Nanobody mutations against a ribosomal L7Ae/L30e/S12e/Gadd45 family protein

The target is a ribosomal L7Ae/L30e/S12e/Gadd45 family protein from a Lachnospiraceae bacterium, possibly one domain of it.

Target sequence: MNNRFYSLLGICQKSGNLVSGETGVLDSLRHQKAHLVLVSRDASDRTKRLFQNKCNFSQARLILYGEKDAMGKAIGHTPRSSVAVTDKGLADALYKIANEQENGRADR

Starting nanobody: QVQLVESGGGLVQPRGSLRLSCAASGFTFTIIAMSWYRQAPGKEREMVSTILWSNGGTNYSDSVKGRFTISRDNAKNTVYLHMNSLKPEDTAVYYCNAFTLYGDPWGQGTQVTVSS

Co-folded model of the target and the binder:
């Protein structure tokens, strides 16, 4: 499957516009650097609730997307359940791509 | 759609310099990032450098860091690869690639040959 979302996630990582892991994502939210938080669908309920709560009080959007293994592979790391994108333009592009994919699949 | 046309390739001596250009046309507002790739005979195509449209951020492969510089001219929708301290190992066809909202078009490539 040619997944443009994961391709763009890789670009974000290589250009220094992505942080990953719970501590990194929380830090980026605290310092108002995160514009998009991505949590994998197979993340724990605790992790999902944590970031839903944190993003409710921030400027960052939250999306649930994909799986830990695919996310980790896309950014050249071990599995990751959460990442934050710290550039608004890249975050907006990721959001648009994810939304287009969901329009073709109703269960997202 | 976005179309890409590379130019500026040629024959150059070792330690020489060359500037490649990639002109983008069409729906250029959809571009998220532009990259240079290269492919030497018998080798896989490899990333050389990327520049982001939103913030101008750049990224380079380890093999070209400190020698090559990617830049863009906003007015011309053109990306440049400034290649310095060229080595025979840099001999390849250089391709421009755009990552857009809707697709990843490639240019047709431009040959760079560094004589040994």
């Amino acid at each position: 499957m040619n997944n443009r979302f994961y391709s763009l996630l890789g670009i974000c990582q290589k250009s220094g516009n992505l942080v990953s892991g719970e501590t990194g994502v929380l830090d980026s939210l605290r310092h108002q650097k995160a514009h998009l938080v991505l949590v994998s669908r197979d993340a724990s309920d605790r992790t999902k609730r944590l970031f839903q709560n944190k993003c409710n009080f921030s400027q960052a959007r939250l999306i649930l997307y994909g799986e830990k293994d695919a996310m980790g592979k896309a950014i050249g790391h071990t599995p990751r359940s959460s990442v934050a994108v710290t550039d608004k333009g890249l975050a907006d592009a990721l959001y648009k791509i994810a939304n287009e994919q969901e329009n073709g699949r109703a269960d997202r | 759609q976005v179309q890409l046309v590379e130019s500026g390739g040629g024959l150059v001596q070792p330690r020489g310099s060359l500037r490649l250009s990639c002109a983008a046309s069409g729906f250029t507002f959809t571009i998220i990032a532009m990259s240079w790739y290269r492919q030497a005979p018998g080798k896989e195509r490899e990333m050389v450098s990327t520049i982001l449209w939103s913030n101008g951020g750049t990224n380079y492969s380890d093999s070209v860091k400190g020698r090559f510089t990617i830049s863009r001219d906003n007015a011309k929708n053109t990306v440049y690869l400034h290649m310095n301290s060229l080595k025979p190992e840099d001999t390849a066809v250089y391709y421009c690639n755009a990552f857009t909202l809707y697709g990843d078009p490639w240019g047709q490539g431009t040959q760079v040959t560094v004589s040994s």

The target site comprises helical residues Arg4, Ser7, Leu8, Ile11, Lys14, Ser15, Gly89, Leu90, Ala93, Lys96 and Ile97, with Asn17 and Asp87 in loops. All structures and effects on binding are computed, and none has been tested experimentally. Numbering runs sequentially along each chain and follows no antibody scheme.

In the starting binder, Ile32 of CDR1 lies against target Leu8 and Ala93. In CDR2, Leu52 meets target Ser15, Asn59 meets Lys14, and Ser54 and Asn55 hydrogen-bond to Asp87, with Asn55 also bonding to Asn17. In CDR3, Phe99 covers target Arg4, Ser7, Leu8 and Ile11, and Leu101 rests on Ala93 and Lys96. Target Arg4 also forms backbone hydrogen bonds with binder Thr100 and Leu101 and a salt bridge with Asp104. Each step mutates the baseline, the best binder so far, and is compared with it.

Step 1 puts tryptophan in place of Leu52, Tyr102 and Gly103. Predicted affinity falls sharply, and the model finds no reliable pose. Leu52 lies against target Ser15 in the baseline, while the two CDR3 residues only graze the target. Three large indole rings may crowd the interface, but their effects cannot be separated.

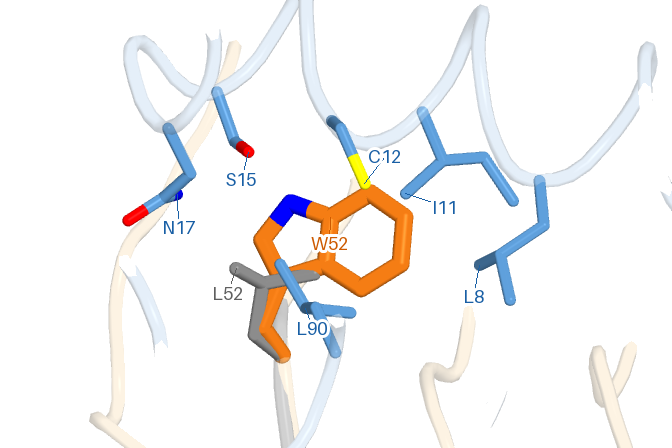
Tryptophan (orange) in place of Leu52 (gray), laid onto the earlier pose, with target residues in blue, including Ile11, Ser15 and Leu90. Each close-up shows one of several predicted models, with close polar atoms joined by dashes; some don't hold up in repeat predictions, and the text doesn't count them.

Step 2 tests leucine in place of Phe99. By the model, this variant is far less likely to bind, and its position on the target is uncertain. The phenyl ring spans target Arg4, Ser7, Leu8 and Ile11. Leucine is also hydrophobic, so the loss suggests that this patch needs the ring's breadth and flat shape.

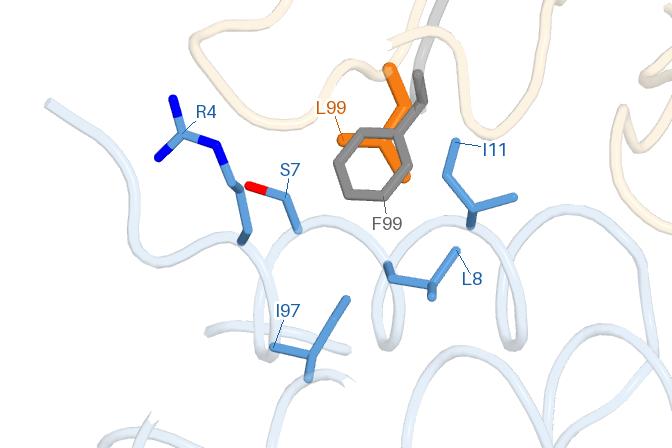
Leucine in place of Phe99, with target Arg4, Ser7, Leu8, Ile11 and Ile97.

Glutamate in place of both Thr100 and Asp104, with tyrosine in place of Gly103, makes up step 3. The result is a large predicted loss, with no dependable pose. All three original residues border target Arg4. Added negative charge might seem to suit an arginine, but the longer side chains may disturb the loop that presents the backbone bond and salt bridge.

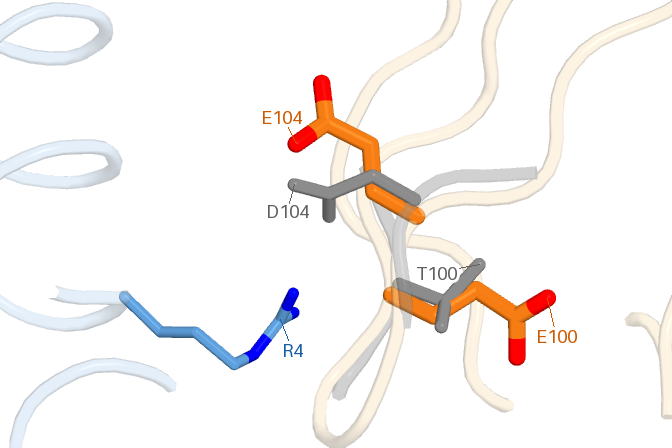
Glutamate in place of Thr100 and Asp104, with target Arg4.

Step 4 introduces serine in place of Phe29, valine in place of Ile32 and threonine in place of Gly103. Predicted affinity rises substantially, and this variant becomes the baseline. Position 29 has no steady target contact before or after, and position 103 still only brushes target Arg4. The shorter Val32 keeps target Ala93 but loses Leu8 in this model, while binder Ser54 gains contact with Gly89. These small shifts do not explain so large a gain, and no single mutation can be credited.

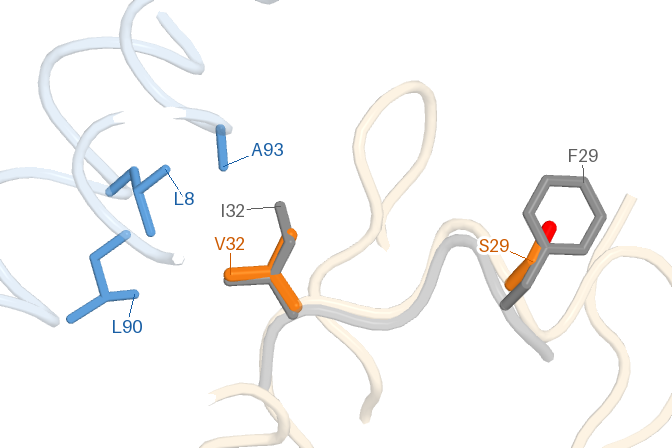
Valine in place of Ile32 and serine in place of Phe29, with target Leu8, Leu90 and Ala93.

In step 5, the binder receives valine in place of Ala33, asparagine in place of Ser54 and tryptophan in place of Asp104. Predicted affinity decreases. Val33 and Trp104 both settle against target Ile11, Trp104 also reaches Ser7, and contacts shift around CDR2. However, the hydrogen bond from position 54 to target Asp87 and the salt bridge to Arg4 both disappear. The added packing apparently cannot compensate.

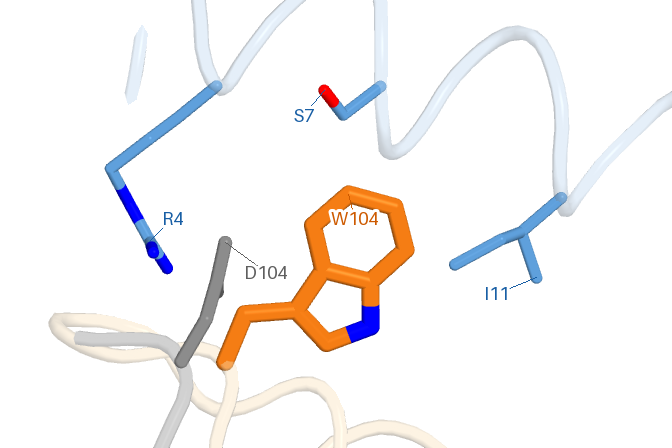
Tryptophan in place of Asp104, with target Arg4, Ser7 and Ile11.

Step 6 alters CDR2 with tyrosine in place of Ser54, isoleucine in place of Asn55 and tryptophan in place of Asn59. The combination is predicted to destabilize the complex severely. Trp59 leans on target Lys14, and binder Ala33 and Tyr102 gain packing, but both hydrogen bonds to target Asp87 are lost. Leaving that carboxylate without its donors is a plausible cause.

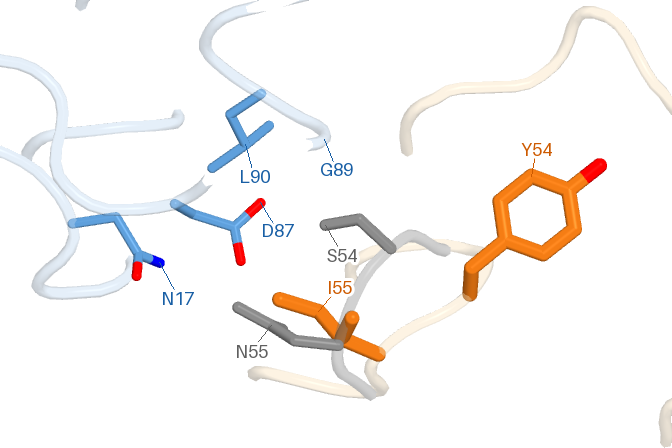
Tyrosine in place of Ser54 and isoleucine in place of Asn55, with target Asn17, Asp87, Gly89 and Leu90.

With methionine in place of Ser54 alone, in step 7, predicted affinity falls steeply. Methionine preserves the contact with target Gly89 but has no hydroxyl to offer Asp87. This isolated mutation points to the hydrogen bond as an important part of the serine's contribution.

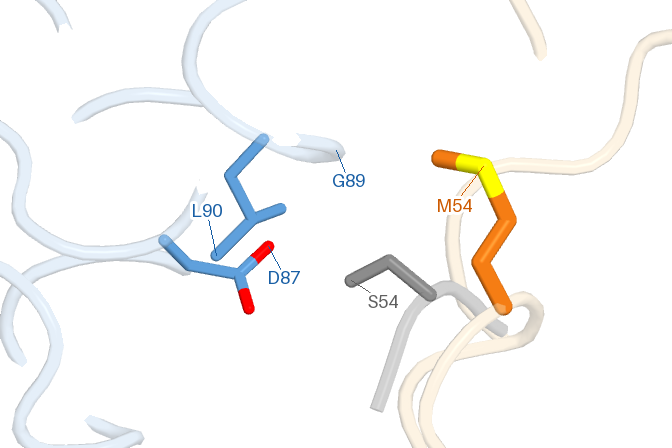
Methionine in place of Ser54, with target Asp87, Gly89 and Leu90.

Step 8 tests valine in place of Leu52. Predicted affinity increases, and Val52 is carried forward in the new baseline. Leucine touches target Ser15 and Leu90, whereas valine retains only Leu90. Elsewhere, binder Ala33 closes onto target Ile11, and Phe99 loses Ser7. The shorter side chain may let the neighboring binder surface sit more snugly on the hydrophobic patch.

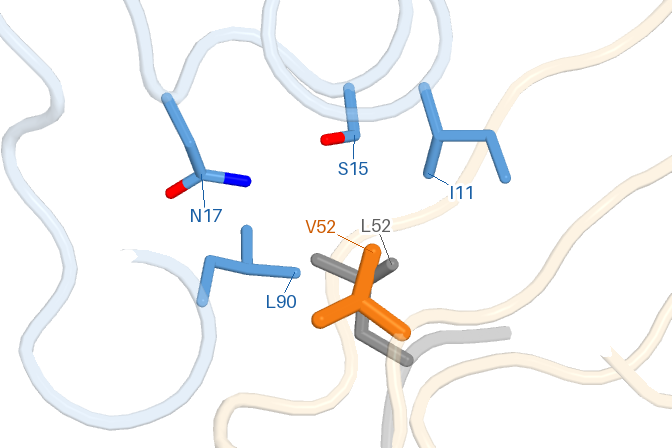
Valine in place of Leu52, with target Ile11, Ser15, Asn17 and Leu90.

Arginine in place of Ser54, in step 9, gives a predicted loss. Although its charge complements target Asp87, the arginine forms no salt bridge and only skims Gly89, and the serine's hydrogen bond is gone. Its charged tip probably extends too far for so close a partner.

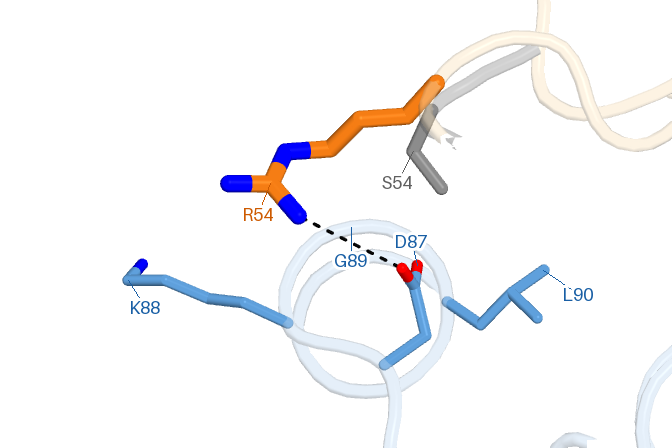
Arginine in place of Ser54, with target Asp87, Lys88, Gly89 and Leu90.

Step 10 combines tyrosine in place of Val32, methionine in place of Val52 and aspartate in place of Thr103. The model rates this variant much less likely to bind and cannot place it with confidence. In the current baseline, Val32 touches target Leu8 as well as Ala93, Val52 meets Leu90, and Thr103 has a backbone hydrogen bond with Arg4. Enlarging both valines may overfill the interface, though the aspartate could also contribute.

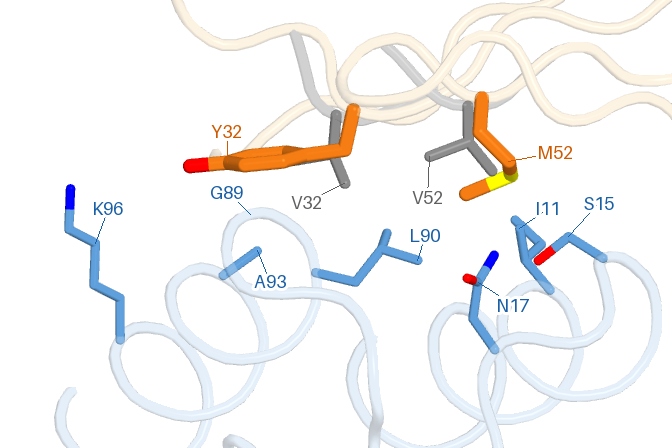
Tyrosine in place of Val32 and methionine in place of Val52, with target residues including Ile11, Leu90 and Ala93.

Step 11 puts arginine in place of Asn55, and predicted affinity falls. The asparagine amide hydrogen-bonds to both target Asn17 and Asp87, while arginine makes only glancing contact with Asp87. As at position 54, opposite charge does not appear to replace a well-positioned short donor.

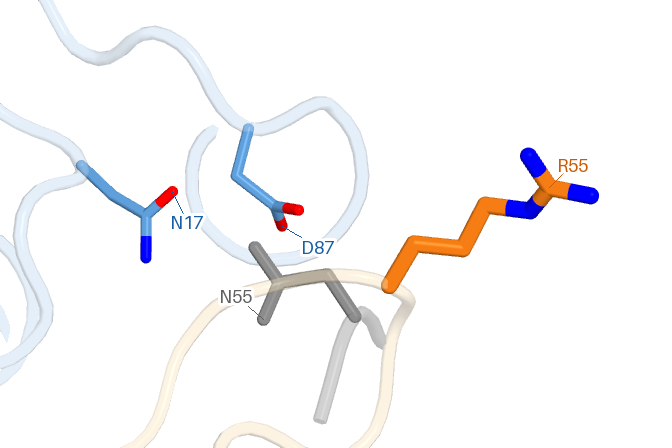
Arginine in place of Asn55, with target Asn17 and Asp87.

Serine in place of Asn55, in step 12, is predicted to destabilize the complex. Serine keeps a hydrogen bond to target Asp87 but loses the bond to Asn17 and the packing against Asp87. Binder Asn59 and Phe99 pick up target Ser15 and Ser7, respectively, while Ala33 leaves Ile11. The amide's ability to bridge two target residues seems to matter.

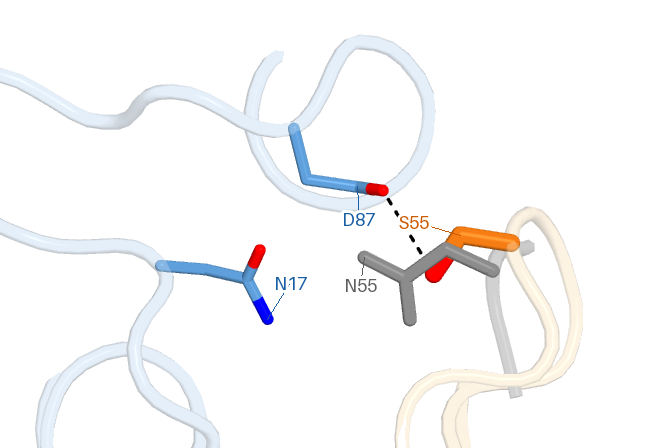
Serine in place of Asn55, with target Asn17 and Asp87.

Step 13 places tyrosine at Ser54, Phe99 and Asp104. Predicted affinity decreases greatly, and no trustworthy pose emerges. The mutations remove the serine that bonds to target Asp87 and the charge that pairs with Arg4. They also add a hydroxyl to the ring that lies against target Leu8, Ile11 and Ile97. Any of these could be responsible, so tyrosine at 99 cannot be judged separately.

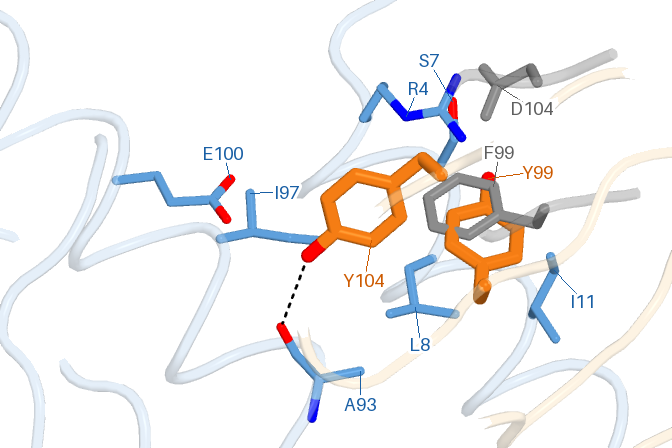
Tyrosine in place of Phe99 and Asp104, with target residues including Arg4, Leu8, Ile11 and Ile97.

For isoleucine in place of Ser54, in step 14, the predicted loss is large. Isoleucine rests against target Gly89 but cannot hydrogen-bond to Asp87. As with methionine, a nonpolar side chain beside the carboxylate appears to be a poor exchange for the hydroxyl.

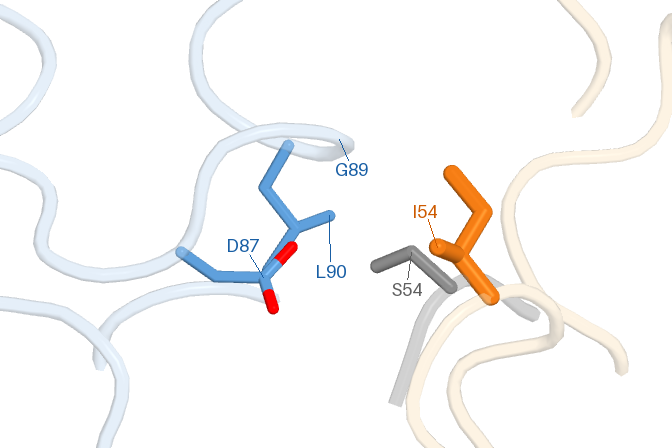
Isoleucine in place of Ser54, with target Asp87, Gly89 and Leu90.

Step 15 brings together valine in place of Ala33, glycine in place of Ser54 and serine in place of Asn55. Predicted affinity falls a long way. Val33 maintains contact with target Ile11 and Ser55 bonds to Asp87, but the Asn17 bond is lost and Gly54 has no steady contact. Among other shifts, binder Tyr102 gains a hydrogen bond to target Glu100, and Phe99 loses Ile97. The decline exceeds that of Ser55 alone, implicating Gly54, Val33 or both.

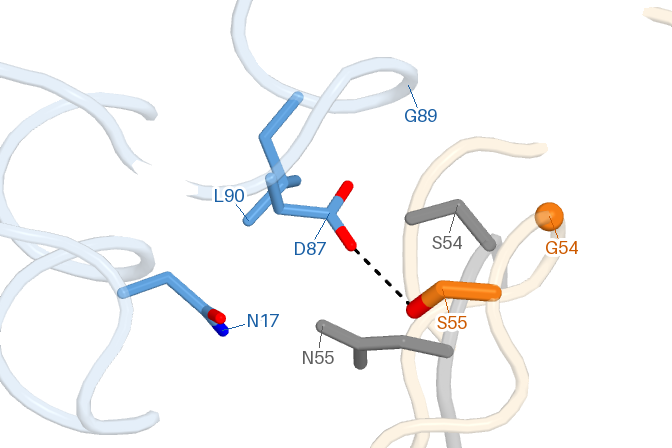
Serine in place of Asn55 and glycine in place of Ser54, with target Asn17, Asp87, Gly89 and Leu90.

In step 16, asparagine in place of Ser54 makes the nanobody less likely to bind, by the model. Asparagine can donate hydrogen bonds, yet here it loses target Asp87 and finds no stable partner. Polarity alone therefore seems insufficient without the reach and geometry of serine.

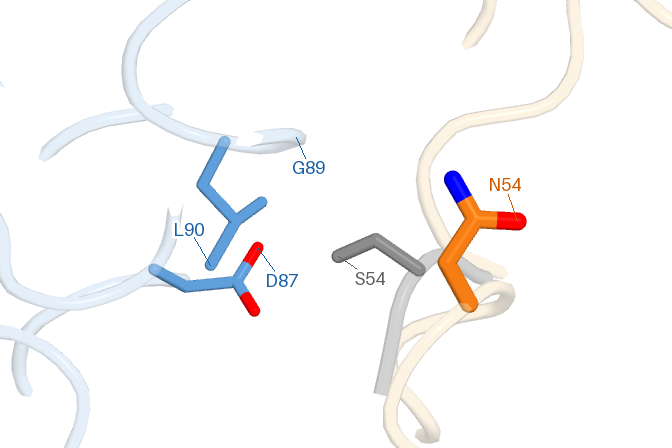
Asparagine in place of Ser54, with target Asp87, Gly89 and Leu90.

Step 17 changes CDR3 with tryptophan in place of Leu101, glutamate in place of Tyr102 and glutamine in place of Asp104. Predicted affinity decreases. Trp101 preserves the backbone bond with target Arg4 and the packing on Ala93 and Lys96, and position 102 remains peripheral. Gln104 still contacts Arg4, but through a neutral hydrogen bond. Losing the salt bridge is a plausible, though not isolated, cause.

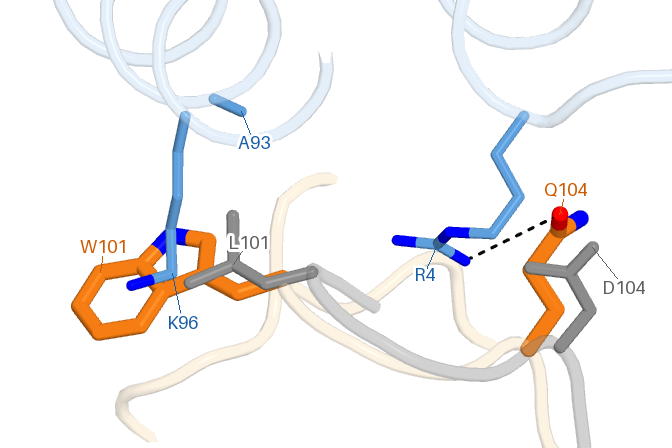
Tryptophan in place of Leu101 and glutamine in place of Asp104, with target Arg4, Ala93 and Lys96.

The best design overall is the step 8 variant, carrying Ser29, Val32, Val52 and Thr103. Its interface is modeled with confidence, and its predicted affinity is far above that of the starting nanobody.

Final nanobody: QVQLVESGGGLVQPRGSLRLSCAASGFTSTIVAMSWYRQAPGKEREMVSTIVWSNGGTNYSDSVKGRFTISRDNAKNTVYLHMNSLKPEDTAVYYCNAFTLYTDPWGQGTQVTVSS

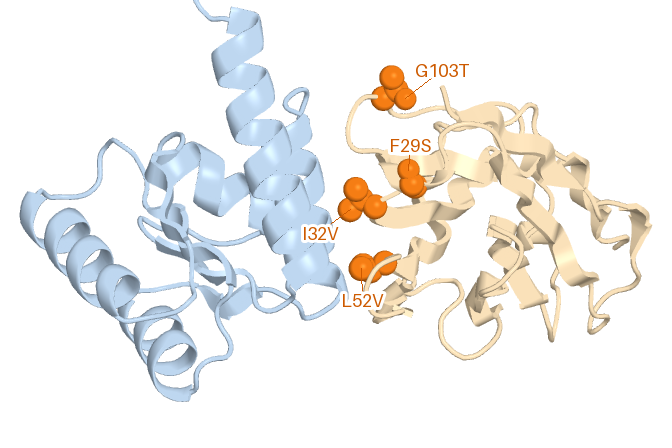
The final complex, with the target pale blue, the binder pale orange and the side chains that differ from the start as orange spheres.

Against this target, the predictions favor a close-fitting hydrophobic center flanked by two polar anchors. In the center, binder Phe99 supplies a broad ring for target Leu8, Ile11 and Ile97, and compact Val32, Ala33 and Val52 meet Ala93, Ile11 and Leu90, respectively. Among these small residues, only valine at 52 has a predicted benefit shown in isolation. Binder Leu101 extends the packing to target Ala93 and Lys96.

At one anchor, target Asp87 and Asn17 are best served by short, precisely placed donors, serine at binder position 54 and asparagine at 55. At the other, target Arg4 pairs with the CDR3 backbone at 100, 101 and 103 and with aspartate at 104, although that salt bridge is never changed alone. The predictions argue against replacing Ser54, especially with a nonpolar residue, against breaking the bridge made by Asn55, and against shrinking Phe99. They also disfavor combinations that add bulk at 32 or 52 or trade polar bonds for extra packing.